Tuning an antibody against a TusA family sulfurtransferase

The target, a TusA family protein from the Terrabacteria group: MTGPSAPAAVLDNRSAPCAIGLIRAAERVRALAPGQELEVLSRDRFAPYEVPLWAERDGHALLAQERTGLWPRRYWRFRIRRG

The starting antibody Fv: VH: EVQLQQSGPELVQPGASVKISCKTSGYTFTNYYMHWVKQSHGKSLEWIGGIKPKNGKTSYKQSFKDKATLTVDKSSSTAYMELNSLTSEDSAVYYCATGGGRYWGQGTLVTVSA VL: DILLTQSPAILSVSPGERVSFSCRASQSVSVFFHWFQQRINGSPRLLIEYISLRASGIPSRFSGSGSGTDFTLTINSVESEDIADYYCQQELSYPLTFGSGTKLEIK

Modelled complex:
Amino acid sequence: MTGPSAPAAVLDNRSAPCAIGLIRAAERVRALAPGQELEVLSRDRFAPYEVPLWAERDGHALLAQERTGLWPRRYWRFRIRRG
Amino acid sequence: EVQLQQSGPELVQPGASVKISCKTSGYTFTNYYMHWVKQSHGKSLEWIGGIKPKNGKTSYKQSFKDKATLTVDKSSSTAYMELNSLTSEDSAVYYCATGGGRYWGQGTLVTVSA
Amino acid sequence: DILLTQSPAILSVSPGERVSFSCRASQSVSVFFHWFQQRINGSPRLLIEYISLRASGIPSRFSGSGSGTDFTLTINSVESEDIADYYCQQELSYPLTFGSGTKLEIK
């Protein structure tokens, strides 16, 4: 039993370069039931632009987007609810 | 089962207007943009525009801005496209599509008599 | 507008052969790139989304690859039911655009 804010899965893309990371996210979210959440971690500099676009086009909700982690190894954290 | 059921074929005179419907079922209507696509006989697919059903926001290809009008009726989960001032160049099959291209209507043939 | 150039216009092969379809974008489309099949008198059908992910129900003989501007759809062993037109499509920016198509013929 997980609450609405707890992710059903975490995808760690912090070592995944460029476009491969988003493809992995699209594939991973397909394995979730509608309403379940995916957390995506990324160091890709284009992620803050491409993840929101992907979520909007594919009908998912972007619940959160934040830059986190300890300097100098900061990263992006996204929270996606499958639509 | 997701279904997009379009209205039937139209045979119309030049200068007339036509309004094509796309009735949806089997998914949450407001989750996805609804897109409309034109296919002239023997030609490729051409995006006309899209509408976000939640708020009615539209985007159009520039060449269709004065030709097509996209609307939705959320209460009936139905999307509409109106084509105005029809000419023979508008004769085509028109599709509605949603779910990021996963779901397509069956197409509506519009024939503008010459 | 992002132009998608498909080649060749027609592929004619025998059952069981491997075929590849090419699509080149006039500028990078990142991963927002999809392939569709359209059989005669049918609606378009999504085959491959996001360069390489097969859509639900698509046989494993279909695969997609590429990056940025150069993309390939491959049918590893063509079957007679694969007779169709094939289109690439980008979803990065409006207007959404499609390639001109490649017709697959089976001998």

The site is mostly helical, with hydrophobic Leu22, Ile23, Ala26 and Trp54 alongside charged Glu56, Arg57 and Asp58. The light chain covers the hydrophobic patch and Arg57, while the heavy chain meets Glu56, Asp58 and Gly59. Antibody residues are always marked heavy or light, and all others belong to the target. Numbering is sequential along each chain.

Every structure and binding effect here comes from prediction, not from a laboratory measurement.

Round 1 brings light Tyr50Ala and light Tyr94Trp: predicted binding deteriorates sharply versus the starting design. Light Tyr50 originally rests against Ala26, Trp54 and Asp58, and light Tyr94 hydrogen bonds to Arg57. Alanine removes the first ring and tryptophan the second's hydroxyl, but the variant cannot be placed reliably, so its contacts are unknown.

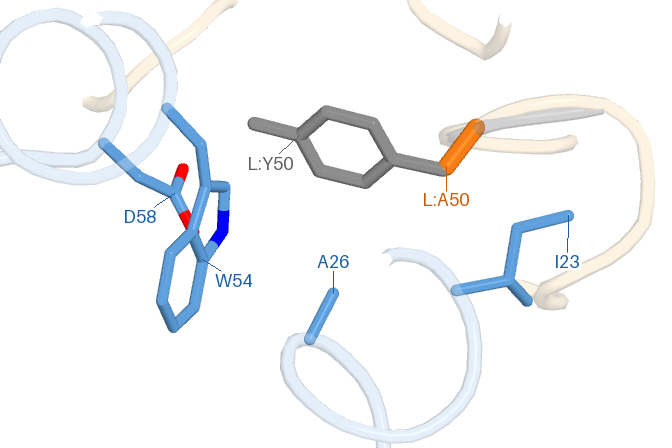
Light Tyr50Ala overlaid on the earlier pose, with the old side chain gray, the new one orange, and target Ile23, Ala26, Trp54 and Asp58 blue. Here and below, any dashes link polar atoms that lie close in one sampled model; the text counts only contacts that most of the models share.

In round 2, the sequence containing light Phe32Gly and light Leu53Trp is predicted to bind far more loosely. Light Phe32 normally touches Leu22, Glu50, target Leu53 and Trp54, while light Leu53 lies along Ile23, Ala26 and Glu27. No dependable pose emerges. Glycine may leave a hole, or tryptophan may crowd the helix.

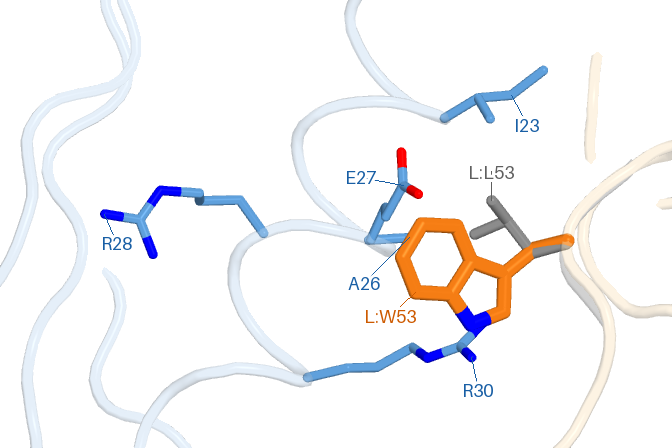
Light Leu53Trp overlaid on the earlier pose, near Ile23, Ala26 and Glu27.

Next to the starting design, round 3's light Leu92Phe variant is predicted to bind about equally well. The new ring reaches target Leu53, but Arg57 loses its hydrogen bonds to this position's backbone and to light Tyr94. Gain and loss may cancel, and the mutation is not kept.

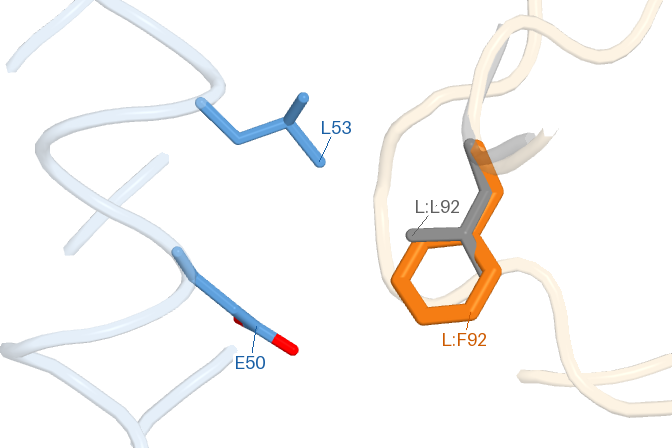
Light Leu92Phe beside target Glu50 and Leu53.

All told, round 4's variant, light Tyr50Glu with light Ser52Thr, is expected to bind much more weakly. Its placement is uncertain. Light Ser52 only grazes Ile23 to begin with, whereas glutamate replaces a well-seated ring with a negative charge near Asp58, which seems the likelier problem.

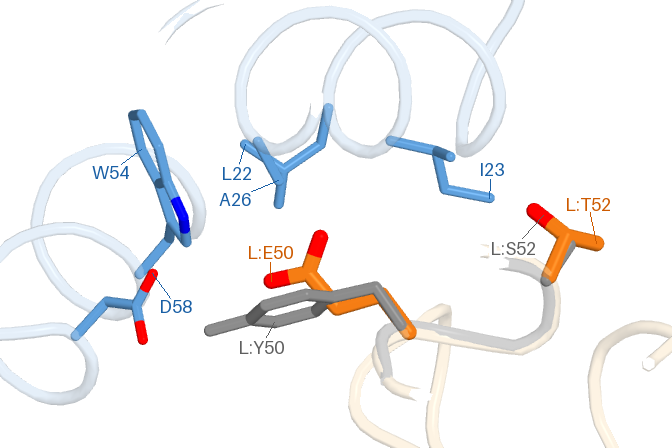
Light Tyr50Glu and Ser52Thr overlaid on the earlier pose, near Ile23, Trp54 and Asp58.

Predicted binding after round 5's heavy Arg102Gly and light Tyr50Leu is far weaker. Glycine cannot make heavy Arg102's salt bridge to Asp58, and leucine, though hydrophobic, offers Trp54 no aromatic ring. Either loss could matter, and there is no trustworthy pose to consult.

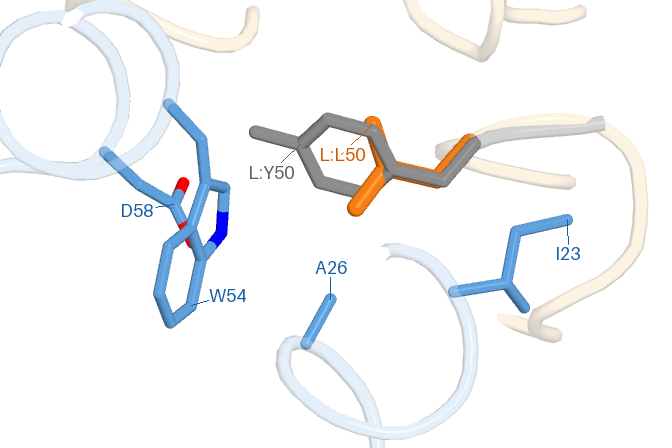
Light Tyr50Leu overlaid on the earlier pose, near Ala26, Trp54 and Asp58.

Round 6 brings light Glu91Lys and light Tyr94Asn: modelled binding deteriorates greatly. Both positions still hydrogen bond to Arg57, and the lysine adds a salt bridge to Asp58. However, neither nestles against Arg57 any longer, and light Ile51 leaves Ile23. Close packing may be worth more here than an extra charge pair.

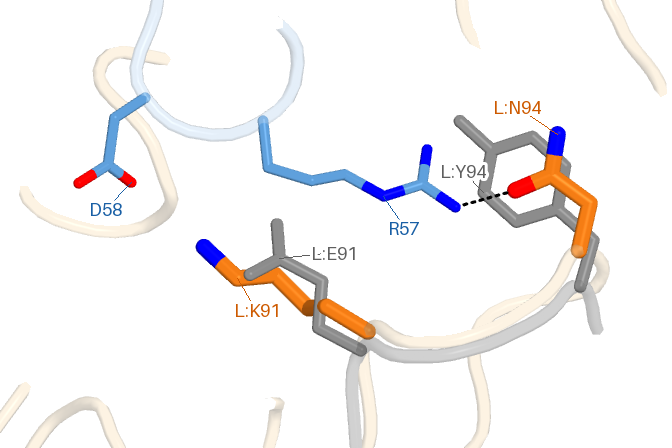
Light Glu91Lys and Tyr94Asn beside Arg57 and Asp58.

In round 7, the sequence containing heavy Arg102Asp and light Leu92Tyr is predicted to bind much more loosely. Aspartate turns Asp58's salt bridge partner into a like charge, while tyrosine adds bulk where the backbone bonds to Arg57. The pose is unresolved, but since light position 92 tolerates phenylalanine, the charge reversal is the stronger suspect.

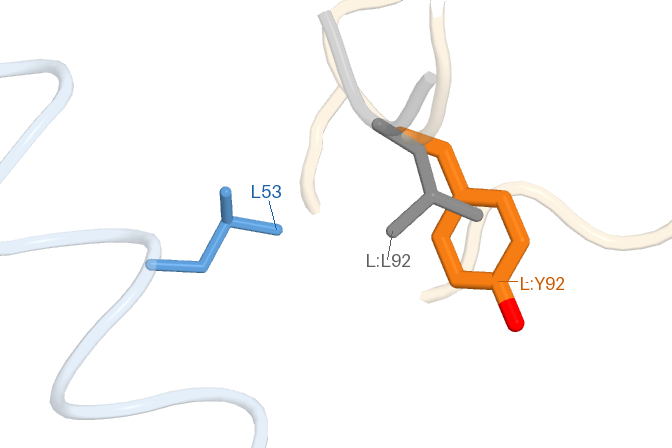
Light Leu92Tyr overlaid on the earlier pose, near target Leu53.

Next to the starting design, round 8's variant, heavy Tyr32Lys with light Ser52Ile, is predicted to bind better. The lysine lies against Asp58 and Gly59 as the tyrosine did, and the isoleucine turns a glancing touch on Ile23 into real packing. Meanwhile, light Ile51 loses Ile23 and light Tyr94 loses its hydrogen bond to Arg57. Positive charge near Asp58 could help, as could the new hydrophobic contact. This becomes the best design so far, and both mutations carry forward.

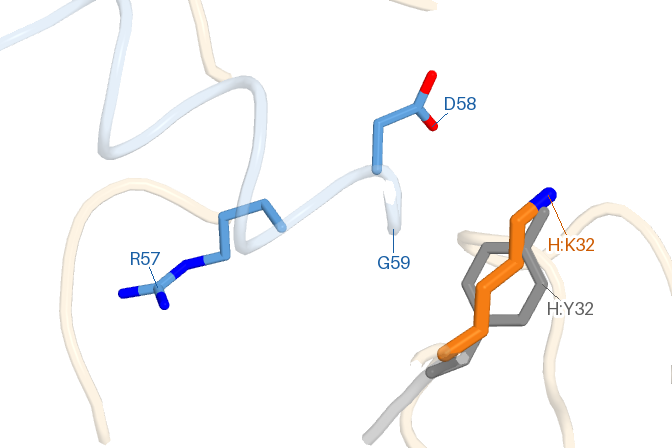
Heavy Tyr32Lys beside Arg57, Asp58 and Gly59.

All told, round 9's variant, light Phe32Glu with light Tyr50Val, is predicted to bind far more weakly than the best design so far. Between them, the original rings cover Leu22, Ala26, target Leu53 and Trp54. An acid and a short branched side chain probably suit that greasy surface poorly, though no reliable arrangement is found.

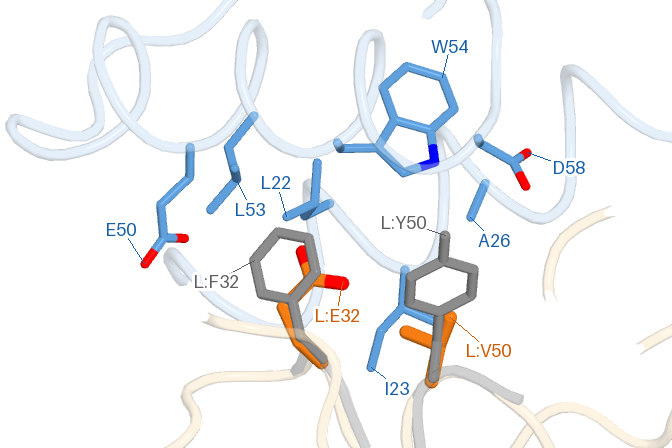
Light Phe32Glu and Tyr50Val overlaid on the earlier pose, near Leu22, Ala26 and Trp54.

Computed binding after round 10's light Ile52Phe and light Glu91Ala is weaker. Phenylalanine keeps the contact with Ile23, but alanine only brushes Arg57 and target Leu53, giving up the glutamate's packing and backbone hydrogen bond to Arg57. That arginine also loses its bond to light Leu92 and its packing with light Tyr94. It now bonds to the heavy Gly100 backbone and sits near the like charge of heavy Arg102. Alanine may be too small to support it.

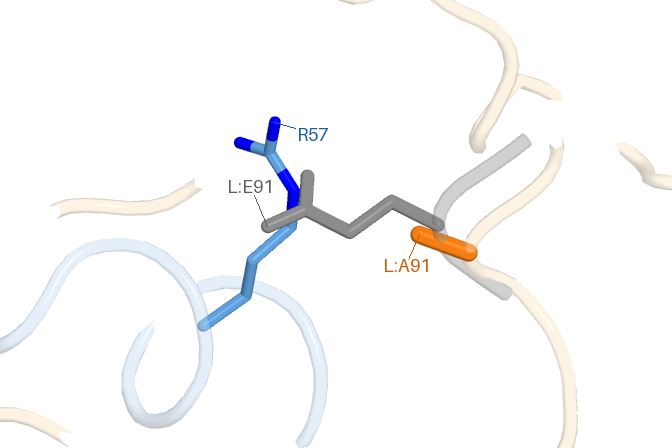
Light Glu91Ala beside Arg57.

Round 11 brings the reversion heavy Lys32Tyr and light Glu91Lys: predicted binding deteriorates versus the best design so far. The tyrosine adds a hydrogen bond to the Gly83 backbone, but heavy Lys52 loses its salt bridge to Glu56. Light Lys91 again trades packing against Arg57 for a salt bridge to Asp58. This looks like a poor exchange, although neither round isolates it.

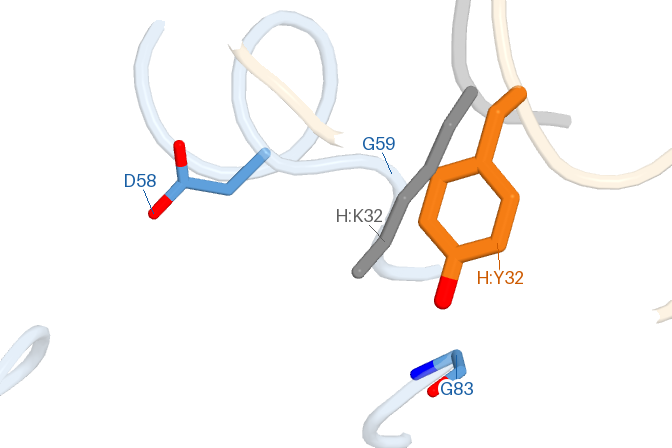
Heavy Lys32Tyr beside Asp58, Gly59 and Gly83.

In round 12, the sequence containing light Phe32Leu and light Leu53Ile is expected to bind far more loosely. Both swaps stay hydrophobic, but one removes the ring beside Leu22 and Trp54, and the other shifts a branch point beside Ile23 and Ala26. Shape appears to matter, though the complex is too uncertain to show how.

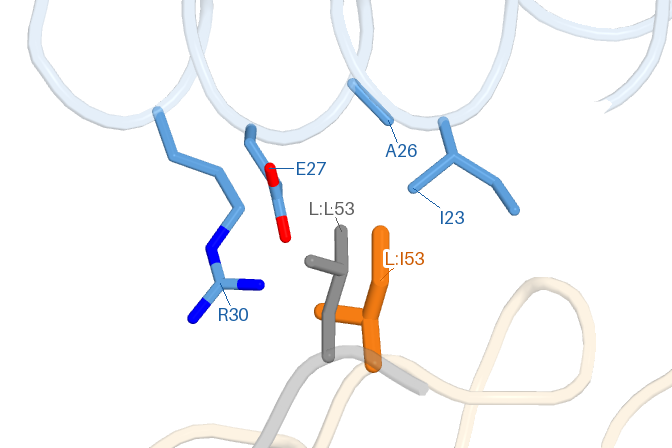
Light Leu53Ile overlaid on the earlier pose, near Ile23, Ala26 and Glu27.

Next to the best design so far, round 13's variant, light Phe32Tyr with light Leu92Thr, is predicted to bind worse. Threonine preserves the backbone bond to Arg57. The tyrosine hydrogen bonds to the Trp54 backbone and leans on Trp54 and Arg57, leaving Leu22 and target Leu53. Light Ser30 loses its bond to Glu50, and light Glu91 and light Tyr94 stop pressing on Arg57. The added hydroxyl may pull the ring from its hydrophobic seat.

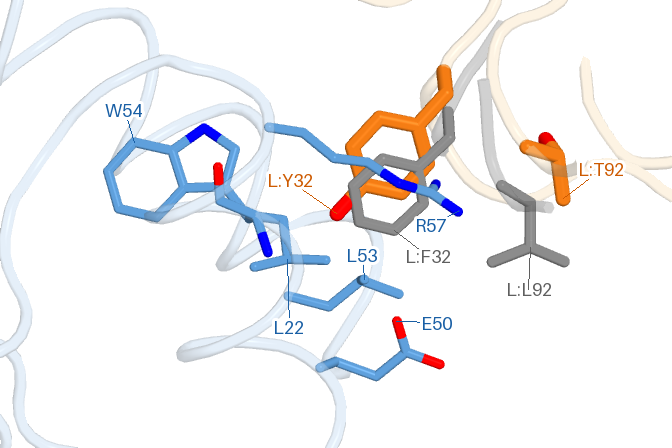
Light Phe32Tyr and Leu92Thr beside Leu22, Trp54 and Arg57.

All told, round 14's heavy Asn31Val variant is predicted to bind more strongly. The asparagine has no lasting contact with the target, whereas valine settles against the terminal Gly83. As the only change, it earns the credit, probably by extending the interface with a small nonpolar contact. It joins the best design so far.

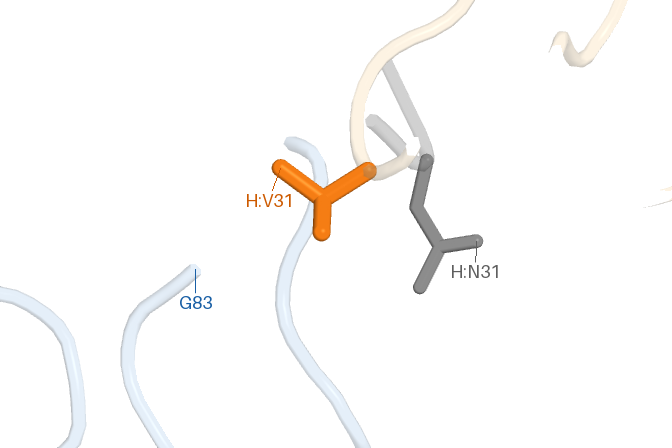
Heavy Asn31Val beside Gly83.

Predicted binding after round 15's heavy Lys54Arg and light Glu91Leu is stronger, and both are kept. Heavy position 54 makes no consistent contact before or after. Light Leu91 retains the packing and backbone bond to Arg57 while removing a negative charge near Asp58. The heavy Gly100 backbone and heavy Arg102 gain hydrogen bonds to the backbones of Arg57 and Asp58, respectively, while heavy Tyr33 loses its bond to Glu56. Leucine is the more plausible contributor, but it is not tested alone.

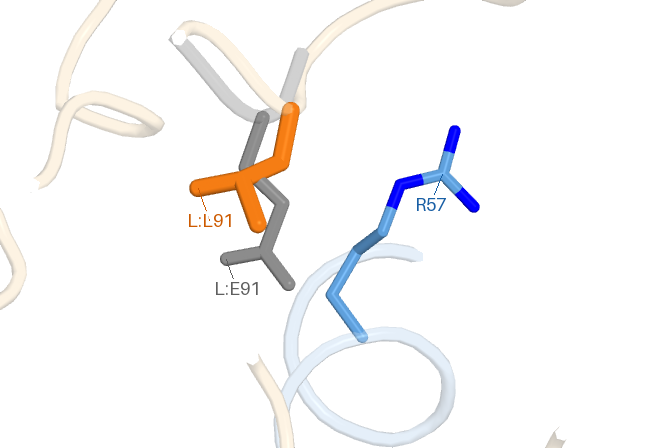
Light Glu91Leu beside Arg57.

The best design overall carries heavy Asn31Val, Tyr32Lys and Lys54Arg, plus light Ser52Ile and Glu91Leu. It is predicted to bind far better than the start, with a confidently modelled interface.

Its sequence: VH: EVQLQQSGPELVQPGASVKISCKTSGYTFTVKYMHWVKQSHGKSLEWIGGIKPRNGKTSYKQSFKDKATLTVDKSSSTAYMELNSLTSEDSAVYYCATGGGRYWGQGTLVTVSA VL: DILLTQSPAILSVSPGERVSFSCRASQSVSVFFHWFQQRINGSPRLLIEYIILRASGIPSRFSGSGSGTDFTLTINSVESEDIADYYCQQLLSYPLTFGSGTKLEIK

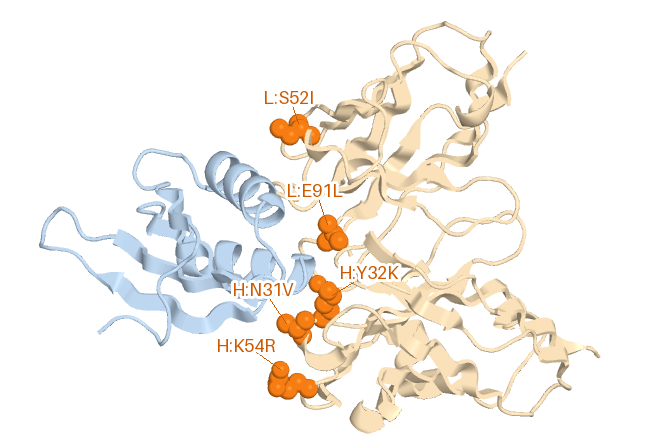
The final complex, with the target pale blue, the antibody pale orange and the mutated side chains as orange spheres.

The predictions favor a binder that covers the patch around Trp54 with aromatic rings, phenylalanine at light 32 and tyrosine at light 50, while light Val31, light Ile52 and light Leu53 surround Ile23. Arg57 is best served by packing from light Leu91 and light Tyr94, supported by backbone hydrogen bonds. Asp58 wants a positive partner at heavy 102, and Arg30 pairs with light Glu49. At the edge, valine at heavy 31 meets His60 and Gly83, and lysine at heavy 32 bonds to the Gly59 and Gly83 backbones.

They disfavor replacing either central ring, reshaping light Leu53, removing heavy Arg102's positive charge, or putting alanine or lysine at light 91. These warnings all come from paired mutations, so individual blame remains an inference. Together they suggest preserving the snug core, even when a new polar bond is on offer, and adding modest hydrophobic contacts around it.